User: The target is a bacterial methylmalonyl-CoA epimerase.

Target sequence: MFGRIDHIGVAVEDIDAAIELYRDGFGMELAHRETVESQGVEAVLLDVGDGHVELLAPLGPDTPVGKYLAKNGTGLHHVAYAVDDIDSALEKIAAAGIQLIDSEPRVGIRDSRVAFLHPRSTGGVLTEIVEPAGGH

Starting minibinder sequence: YTREQVDALFDEAIAISKDLPPEFSTKVAYYLAAAGGWTDPEDVKDIKALVEFLKAELAKLNQ

Here is the predicted structure of the unmutated complex.
């Protein structure tokens, strides 16, 4: 079902300080930087092998990631697994009794197709399923 | 509030978000990332506010 880890999401308070750590300290290449107003976040992707680190910084305290930081501090926010066929994967996941947040895929970054699973069914870890672009 | 009561609030948010544009389900998912810490009365206020926000957005689409 899962081919690899597509990315991990990391909640951070200061996106520029986090970029300095991951890009300059760890030597990861910055692949993408975007402000996603609808989610109230700035998101940065850094390349690491076949996958990415996704840094998430809130645009304000009254945002989903802002609330996460207030309760948990900086840290690991979610994990994303890559699949070849997200429609087939979601069908199998639902049939296994795993609760979905997204019953159908939606468009993600860089024209991917994505869906979130409910952390109640995944051991308390917010889990994302990703079909990368070109994996139609 | 119990874990069960908090889960029910998030279940309601998920249900409403299915009738909204897909960005709303992502918002719910990001709130759920901290689900283990959402039993404090102040935290439940934020989840209730999320549910009311989603209801208001859905009402706008139905006008």
């Amino acid at each position: 079902m899962f081919g690899r880890i597509d990315h991990i999401g990391v909640a951070v308070e200061d996106i520029d300080a986090a970029i300095e750590l991951y890009r300059d300290g760890f030597g990861m290449e910055l692949a993408h930087r975007e402000t996603v107003e609808s989610q109230g976040v700035e998101a940065v992707l850094l390349d690491v092998g076949d996958g990415h680190v996704e840094l998430l910084a809130p645009l304000g305290p009254d945002t989903p990631v802002g609330k996460y930081l207030a309760k948990n501090g900086t840290g690991l926010h979610h994990v994303a697994y890559a699949v070849d066929d997200i429609d087939s994967a979601l069908e199998k996941i639902a049939a296994a009794g795993i609760q979905l947040i997204d019953s159908e895929p939606r468009v993600g970054i860089r024209d991917s197709r994505v869906a979130f699973l409910h952390p109640r069914s995944t051991g308390g870890v917010l889990t994302e399923i990703v079909e990368p672009a070109g994996g139609h | 509030y119990t874990r069960e009561q908090v889960d029910a609030l998030f279940d309601e948010a998920i249900a409403i978000s299915k009738d909204l544009p897909p960005e709303f389900s992502t918002k719910v998912a990001y709130y759920l990332a901290a689900a283990g810490g959402w039993t404090d009365p102040e935290d439940v206020k934020d989840i209730k506010a999320l549910v009311e926000f989603l209801k208001a957005e859905l009402a706008k689409l139905n006008q």

Every structure and binding outcome here comes from computation rather than measurement.

For the first round, does Ile14→Val in the binder favour or disfavour binding?

Advisor: It is predicted to do neither. Binder Ile14, in the first helix, rests against target Ile101, while the shorter valine only grazes target Ile101 and His118. The extra methyl group seems to matter little, and the starting design remains the parent sequence.

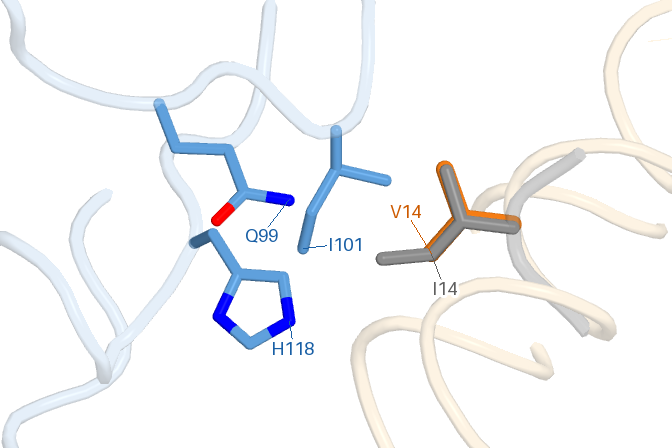
Ile14→Val near target Gln99, Ile101 and His118, with the old side chain grey, the new one orange and target residues blue. The close-ups each come from a single predicted structure, whose polar contacts are dashed; the text counts only contacts that most of the models share.

User: Should Asp11→Thr go into affinity maturation?

Advisor: It is optional, as predicted binding seems unaffected. Binder Asp11, in the first helix, brushes target Gln99 and His118, and threonine finds no lasting contact. Binder Arg3 also takes over from Asp7 in lying against target Arg120. The parent sequence stays.

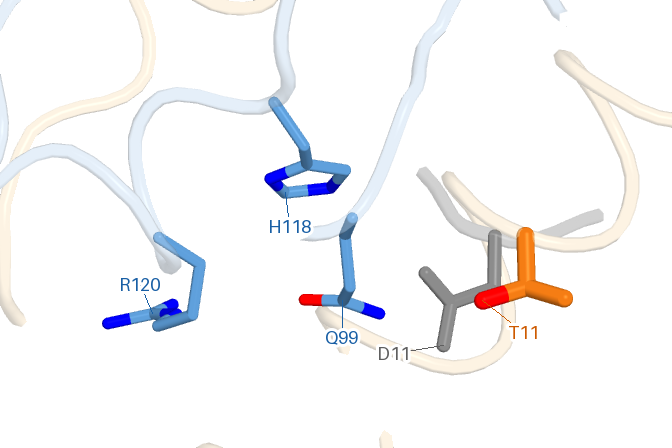
Asp11→Thr with target Gln99, His118 and Arg120.

User: Assume Lys27→Ile is introduced. Is binding predicted to drop?

Advisor: No, it is predicted to stay level. Binder Lys27, in the second helix, hydrogen-bonds to the backbone of target Ser38 and, through its own backbone, to target Gln39. Isoleucine only skims those residues and target Pro64, and binder Glu23 loses its backbone bond to target Gln39. These bonds appear dispensable, but the parent sequence keeps Lys27.

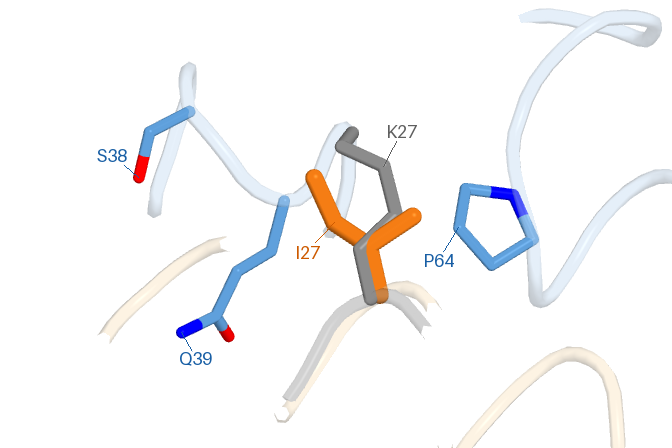
Lys27→Ile beside target Ser38, Gln39 and Pro64.

User: Would ordering Lys27→Thr + Tyr30→Gln give me a better binder than I have now?

Advisor: No, a worse one is predicted. In the parent sequence, Lys27 bonds to target Ser38 and Gln39, while binder Tyr30, a helical turn along, lies against target Pro64, His77 and Phe116. The variant cannot be placed reliably, so its contacts are unknown. Losing the ring is a plausible cause, since position 27 tolerates isoleucine, but this round does not separate the replacements. Neither is kept.

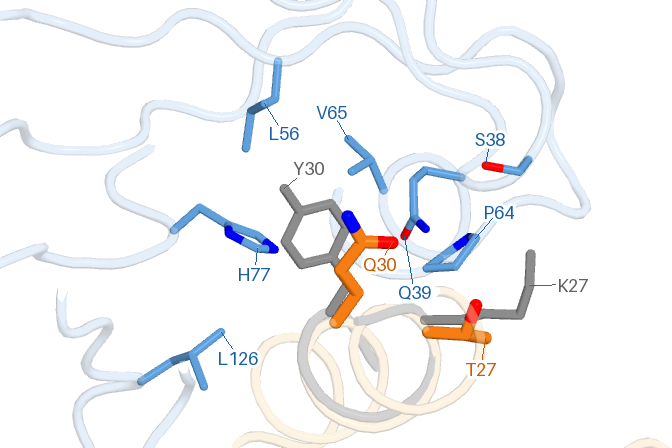
Lys27→Thr + Tyr30→Gln amid target residues including Ser38, Gln39, Pro64 and His77.

User: What does Lys18→Arg do to the strength of the complex?

Advisor: It strengthens the modelled complex. Binder Lys18, in the first helix, hardly reaches target Ile101. Arginine hydrogen-bonds to the backbone of target Leu100 and Ile101 and leans on Ser103, probably because its broad guanidinium group can serve neighbouring carbonyls at once. The backbones of binder Leu20 and Pro21 also gain bonds to target Arg106, and binder Tyr30 meets target Gln39, though binder Asp43 sits less closely against target Lys71. Arg18 joins the parent sequence.

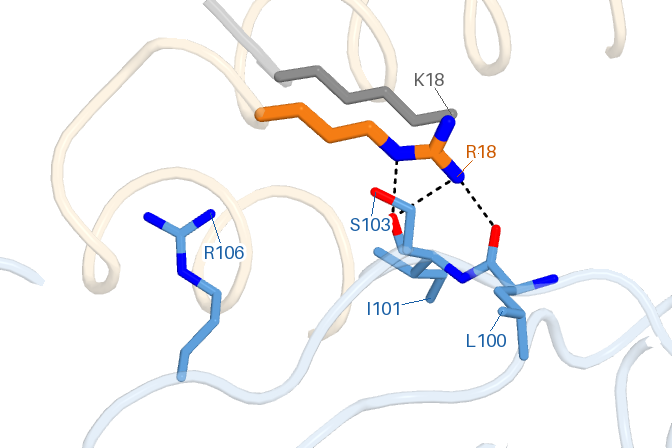
Lys18→Arg with target Leu100, Ile101, Ser103 and Arg106.

User: Rate Ser17→Asn + Leu32→Tyr as a modification to binding.

Advisor: Most likely harmful, with a large predicted loss. Binder Ser17, in the first helix, only brushes target Arg106, whereas binder Leu32, in the second, nestles against target Ile101, His118 and Pro119. No trustworthy arrangement emerges for the variant. Tyrosine may be too bulky for that patch, but asparagine could also be responsible. Both are set aside.

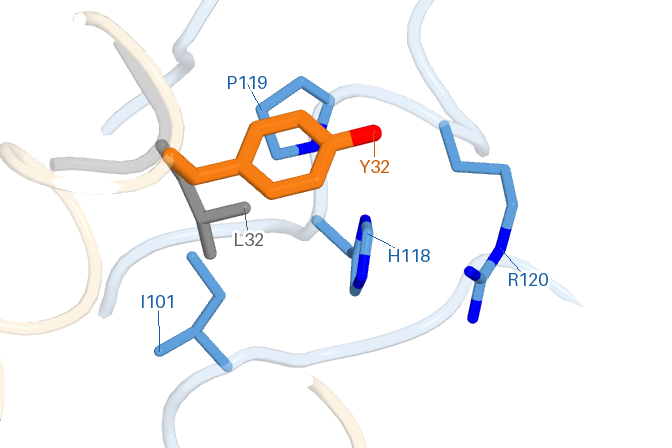
Leu32→Tyr facing target Ile101, His118, Pro119 and Arg120.

User: Comment on whether Thr26→Arg favours or disfavours binding.

Advisor: It favours binding in the prediction. Binder Thr26, in the second helix, sits against target Gln39 and Phe116. Arginine preserves those contacts and adds a salt bridge to Glu128 on a target strand, so its reach and positive charge probably explain the gain. Arg26 is carried forward alongside Arg18.

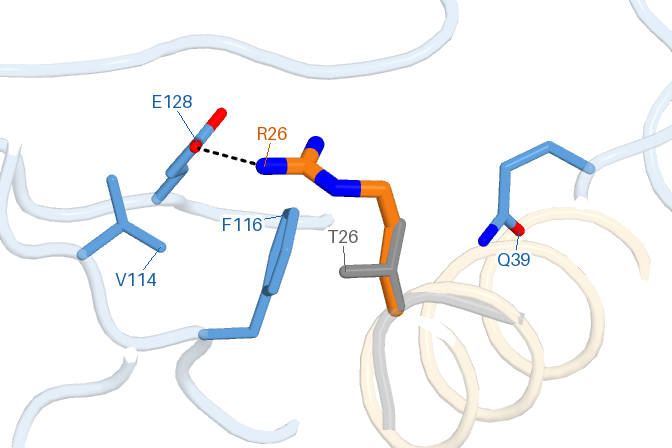
Thr26→Arg with target Gln39, Val114, Phe116 and Glu128.

User: Should Arg18→Gln go into affinity maturation?

Advisor: It is optional, since computed binding is about the same. Glutamine gives up arginine's bond to the backbone of target Leu100, but hydrogen-bonds to the backbone of target Ile101 and Ser103, as well as to Asp102. This suggests that bonding to this target loop matters more than carrying a charge. The parent sequence keeps Arg18.

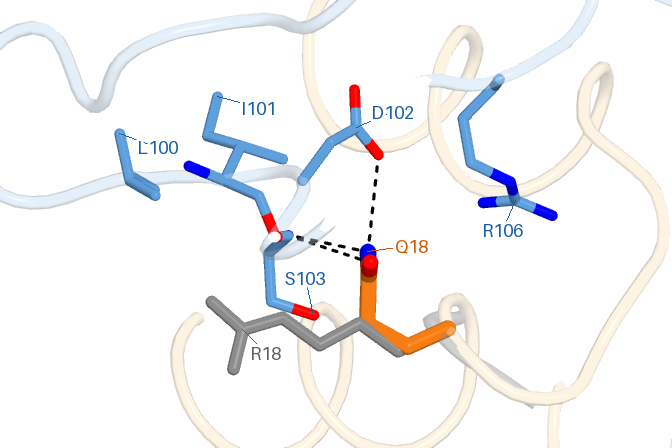
Arg18→Gln beside target Leu100, Ile101, Asp102 and Ser103.

User: Suppose Leu20→Ala is introduced. Is binding predicted to drop?

Advisor: Yes, it is predicted to drop sharply. Binder Leu20 lies in the loop between the first and second helices, with its backbone bonded to target Arg106. Alanine keeps that bond, so the contacts do not explain the loss. Leucine may instead support the binder's own shape, and it stays.

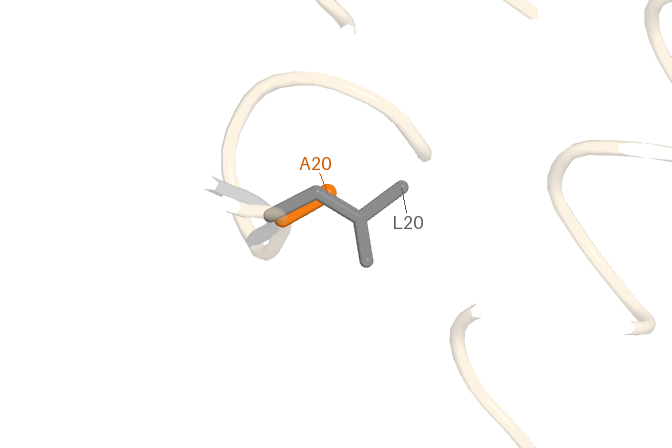
Leu20→Ala, with no target residue near enough to draw.

User: Would ordering Ser25→Met give me a better binder?

Advisor: No, a much worse one is expected. Binder Ser25, in the second helix, hydrogen-bonds to target Asp102 and Arg106, and methionine touches both without those bonds. Binder Arg18 also loses its hold on target Leu100, Ile101 and Ser103, although its backbone gains a bond to target Arg106 and binder Tyr30 meets target His78. A long, nonpolar side chain seems ill suited to this polar spot, so Ser25 stays.

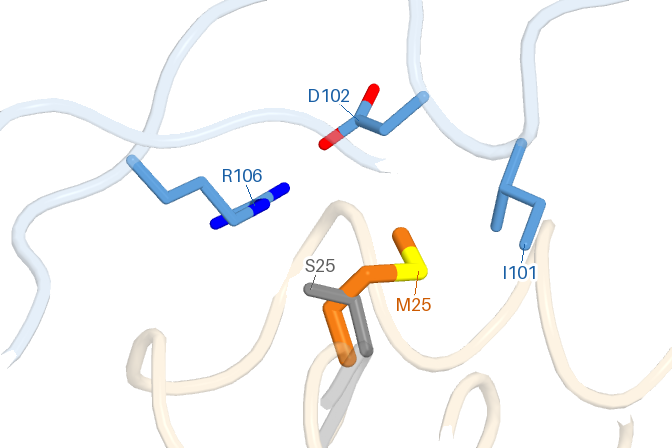
Ser25→Met with target Ile101, Asp102 and Arg106.

User: What does Leu20→Phe do to the strength of the complex?

Advisor: It greatly weakens the predicted complex. The backbone bond from binder position 20 to target Arg106 disappears, and binder Arg18 lets go of target Ile101 and Ser103. Binder Ile14 trades target Ile101 for His118, while binder Phe10 meets target Arg120, suggesting that the first helix shifts. With both smaller and larger residues faring badly, the loop probably depends on leucine's shape. The parent sequence is unchanged.

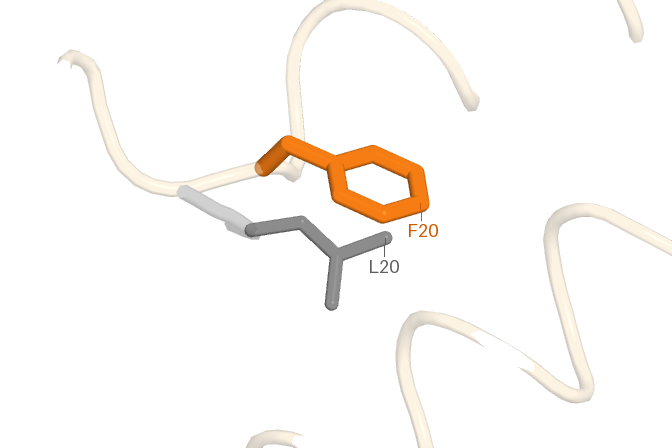
Leu20→Phe, with the old binder overlaid on the new pose and no target residue near enough to draw.

User: Rate Glu23→Asn + Arg26→Lys for its effect on binding.

Advisor: Harmful, most likely, according to the prediction. At binder position 23, early in the second helix, asparagine keeps glutamate's contact with target Ser38 and backbone bond to target Gln39. Binder Lys26 still lies against target Gln39 and Phe116 but lacks the salt bridge to Glu128, while binder Tyr30 picks up target His78. The missing bridge is the likelier cause, although neither replacement is tested alone. Neither is kept.

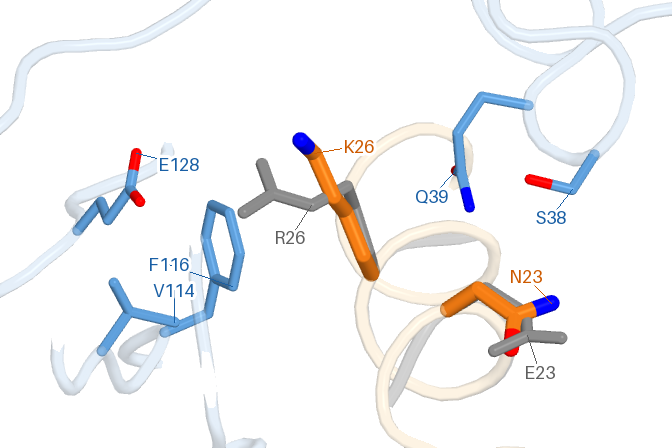
Glu23→Asn + Arg26→Lys near target Ser38, Gln39, Phe116 and Glu128.

User: Does Tyr30→Ser favour or disfavour binding?

Advisor: It is predicted to disfavour binding. In the parent sequence, Tyr30 spans target Gln39, Pro64 and His77. Serine still touches target Pro64 and hydrogen-bonds to His77, and the backbone of binder Gly37 gains a bond to target Lys71. These bonds apparently cannot make up for the surface a ring covers, so Tyr30 stays.

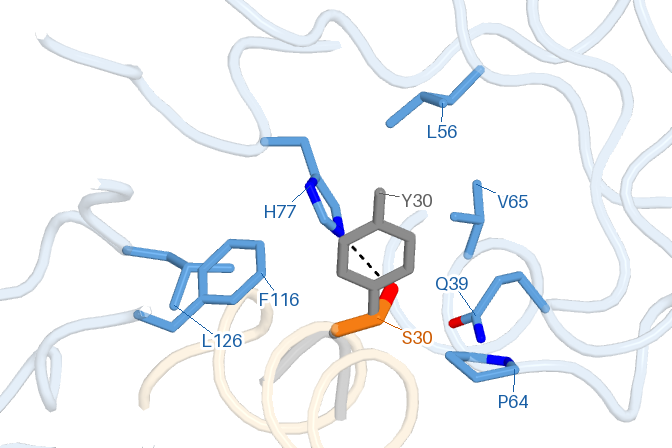
Tyr30→Ser amid target residues including Gln39, Pro64, His77 and Phe116.

User: Should Arg18→Lys go into affinity maturation?

Advisor: No, it seems to undermine modelled binding. Lysine loses arginine's bonds to the backbone of target Leu100 and Ile101, and only skims target Ile101, Ser103 and Arg106. Since neutral glutamine holds level here, hydrogen bonding again looks more important than charge. The parent sequence retains Arg18.

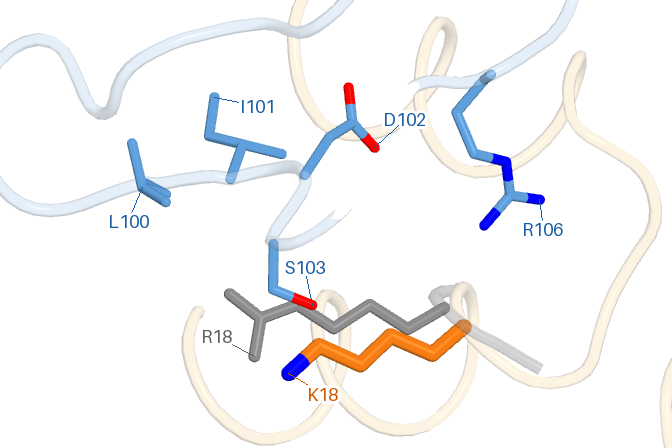
Arg18→Lys with target Leu100, Ile101, Asp102, Ser103 and Arg106.

User: Assume Ser25→Gln is introduced. Is binding predicted to drop?

Advisor: Yes, a steep drop is predicted. The variant has no dependable placement, so the fate of serine's bonds to target Asp102 and Arg106 is unknown. Polar glutamine and nonpolar methionine both fare badly, which suggests that space is tight here. Binder Ser25 is retained.

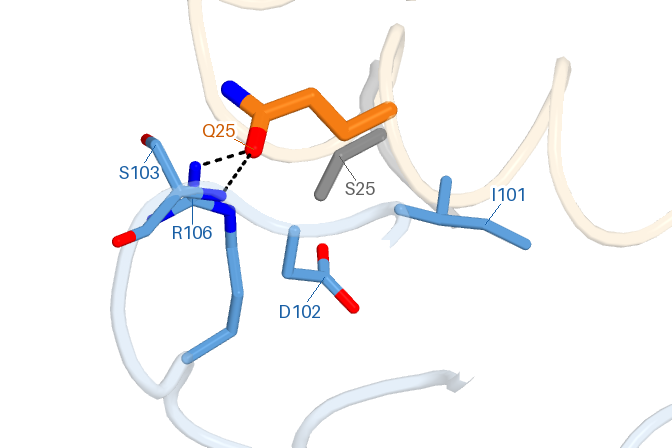
Ser25→Gln beside target Ile101, Asp102, Ser103 and Arg106.

User: Would ordering Ala35→Leu + Asp46→Thr give me a better binder?

Advisor: Yes, a much better one is predicted. Binder Ala35, late in the second helix, scarcely reaches target Lys71, whereas leucine lies against both Lys67 and Lys71 on a target helix. In the binder's third helix, Thr46 gives up aspartate's salt bridge to target Lys67 and only grazes it. Binder Tyr31 gains contact with target Thr63, and binder Ala33 eases off target Tyr68. Leucine plausibly suits the hydrocarbon stems of the lysines, but this round cannot assign the credit. Both replacements enter the parent sequence.

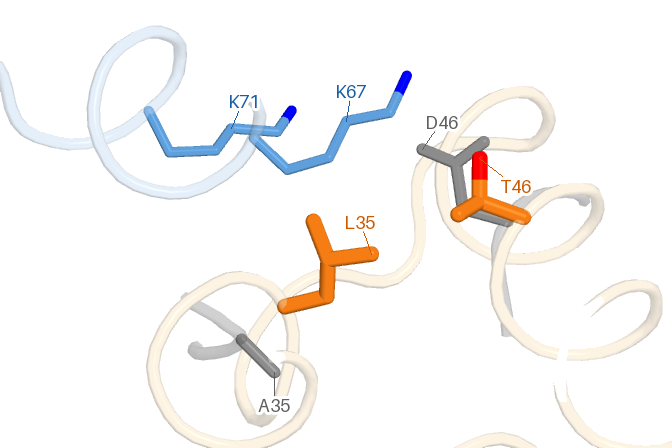
Ala35→Leu + Asp46→Thr with target Lys67 and Lys71.

User: What does Tyr30→Phe do to the strength of the complex?

Advisor: Nothing notable is predicted. Binder Tyr30 now contacts target Pro64, His77, Phe116 and Leu126. Phenylalanine keeps these and adds target Leu56, Val65 and His78, while binder Glu23 no longer rests on target Ser38. The ring seems to matter more than the hydroxyl, and the wider contact brings no clear gain. The parent sequence keeps Tyr30.

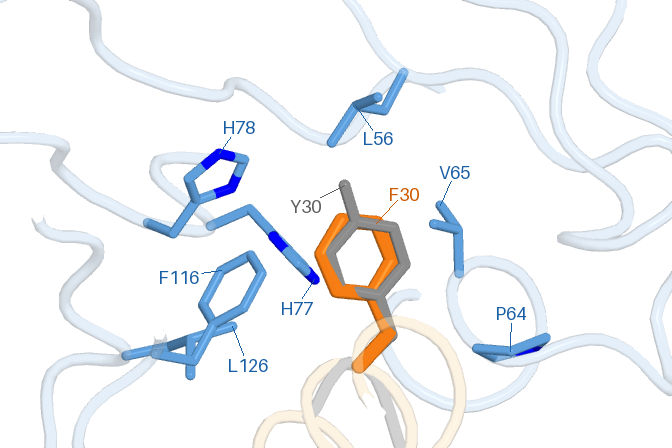
Tyr30→Phe among target Leu56, Pro64, Val65, His77, His78, Phe116 and Leu126.

User: Which design ranks best overall?

Advisor: The one carrying Lys18→Arg + Thr26→Arg + Ala35→Leu + Asp46→Thr. Its predicted binding is far better than that of the starting design, and its interface is modelled with confidence.

Final sequence: YTREQVDALFDEAIAISRDLPPEFSRKVAYYLAALGGWTDPEDVKTIKALVEFLKAELAKLNQ

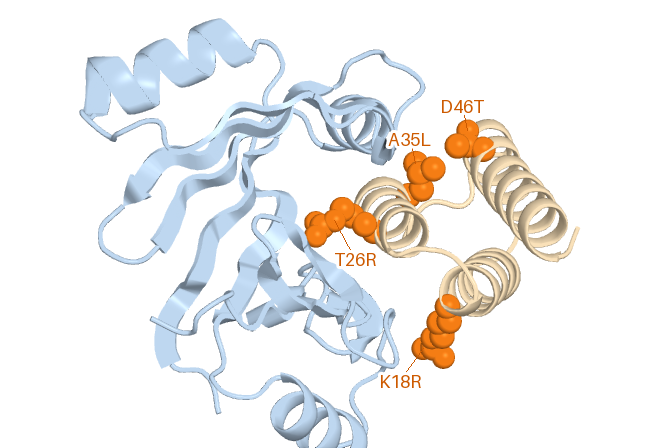
The whole final complex, with the target pale blue, the binder pale orange and side chains that differ from the start as orange spheres.

User: What does this target want from a binder?

Advisor: The predictions favour an interface carried by the binder's second helix. They prefer a small serine at 25, bonding to target Asp102 and Arg106, an arginine at 26, reaching target Glu128, and tyrosine or phenylalanine at 30, covering the patch around target Pro64, His77 and Phe116. On the evidence of paired replacements only, they also favour keeping binder Leu32 against target Ile101, His118 and Pro119, and combining binder Leu35 and Thr46 near target Lys67 and Lys71.

Outside that helix, they favour arginine or glutamine at binder position 18, to bond with the target backbone around Ile101, and leucine at binder position 20. Binder positions 11, 14 and 27 each tolerate the single replacement tried.

The binder choices that the predictions advise against are lysine at 18, alanine or phenylalanine at 20, long side chains at 25 and loss of the ring at 30, along with the pairs Ser17→Asn + Leu32→Tyr and Glu23→Asn + Arg26→Lys.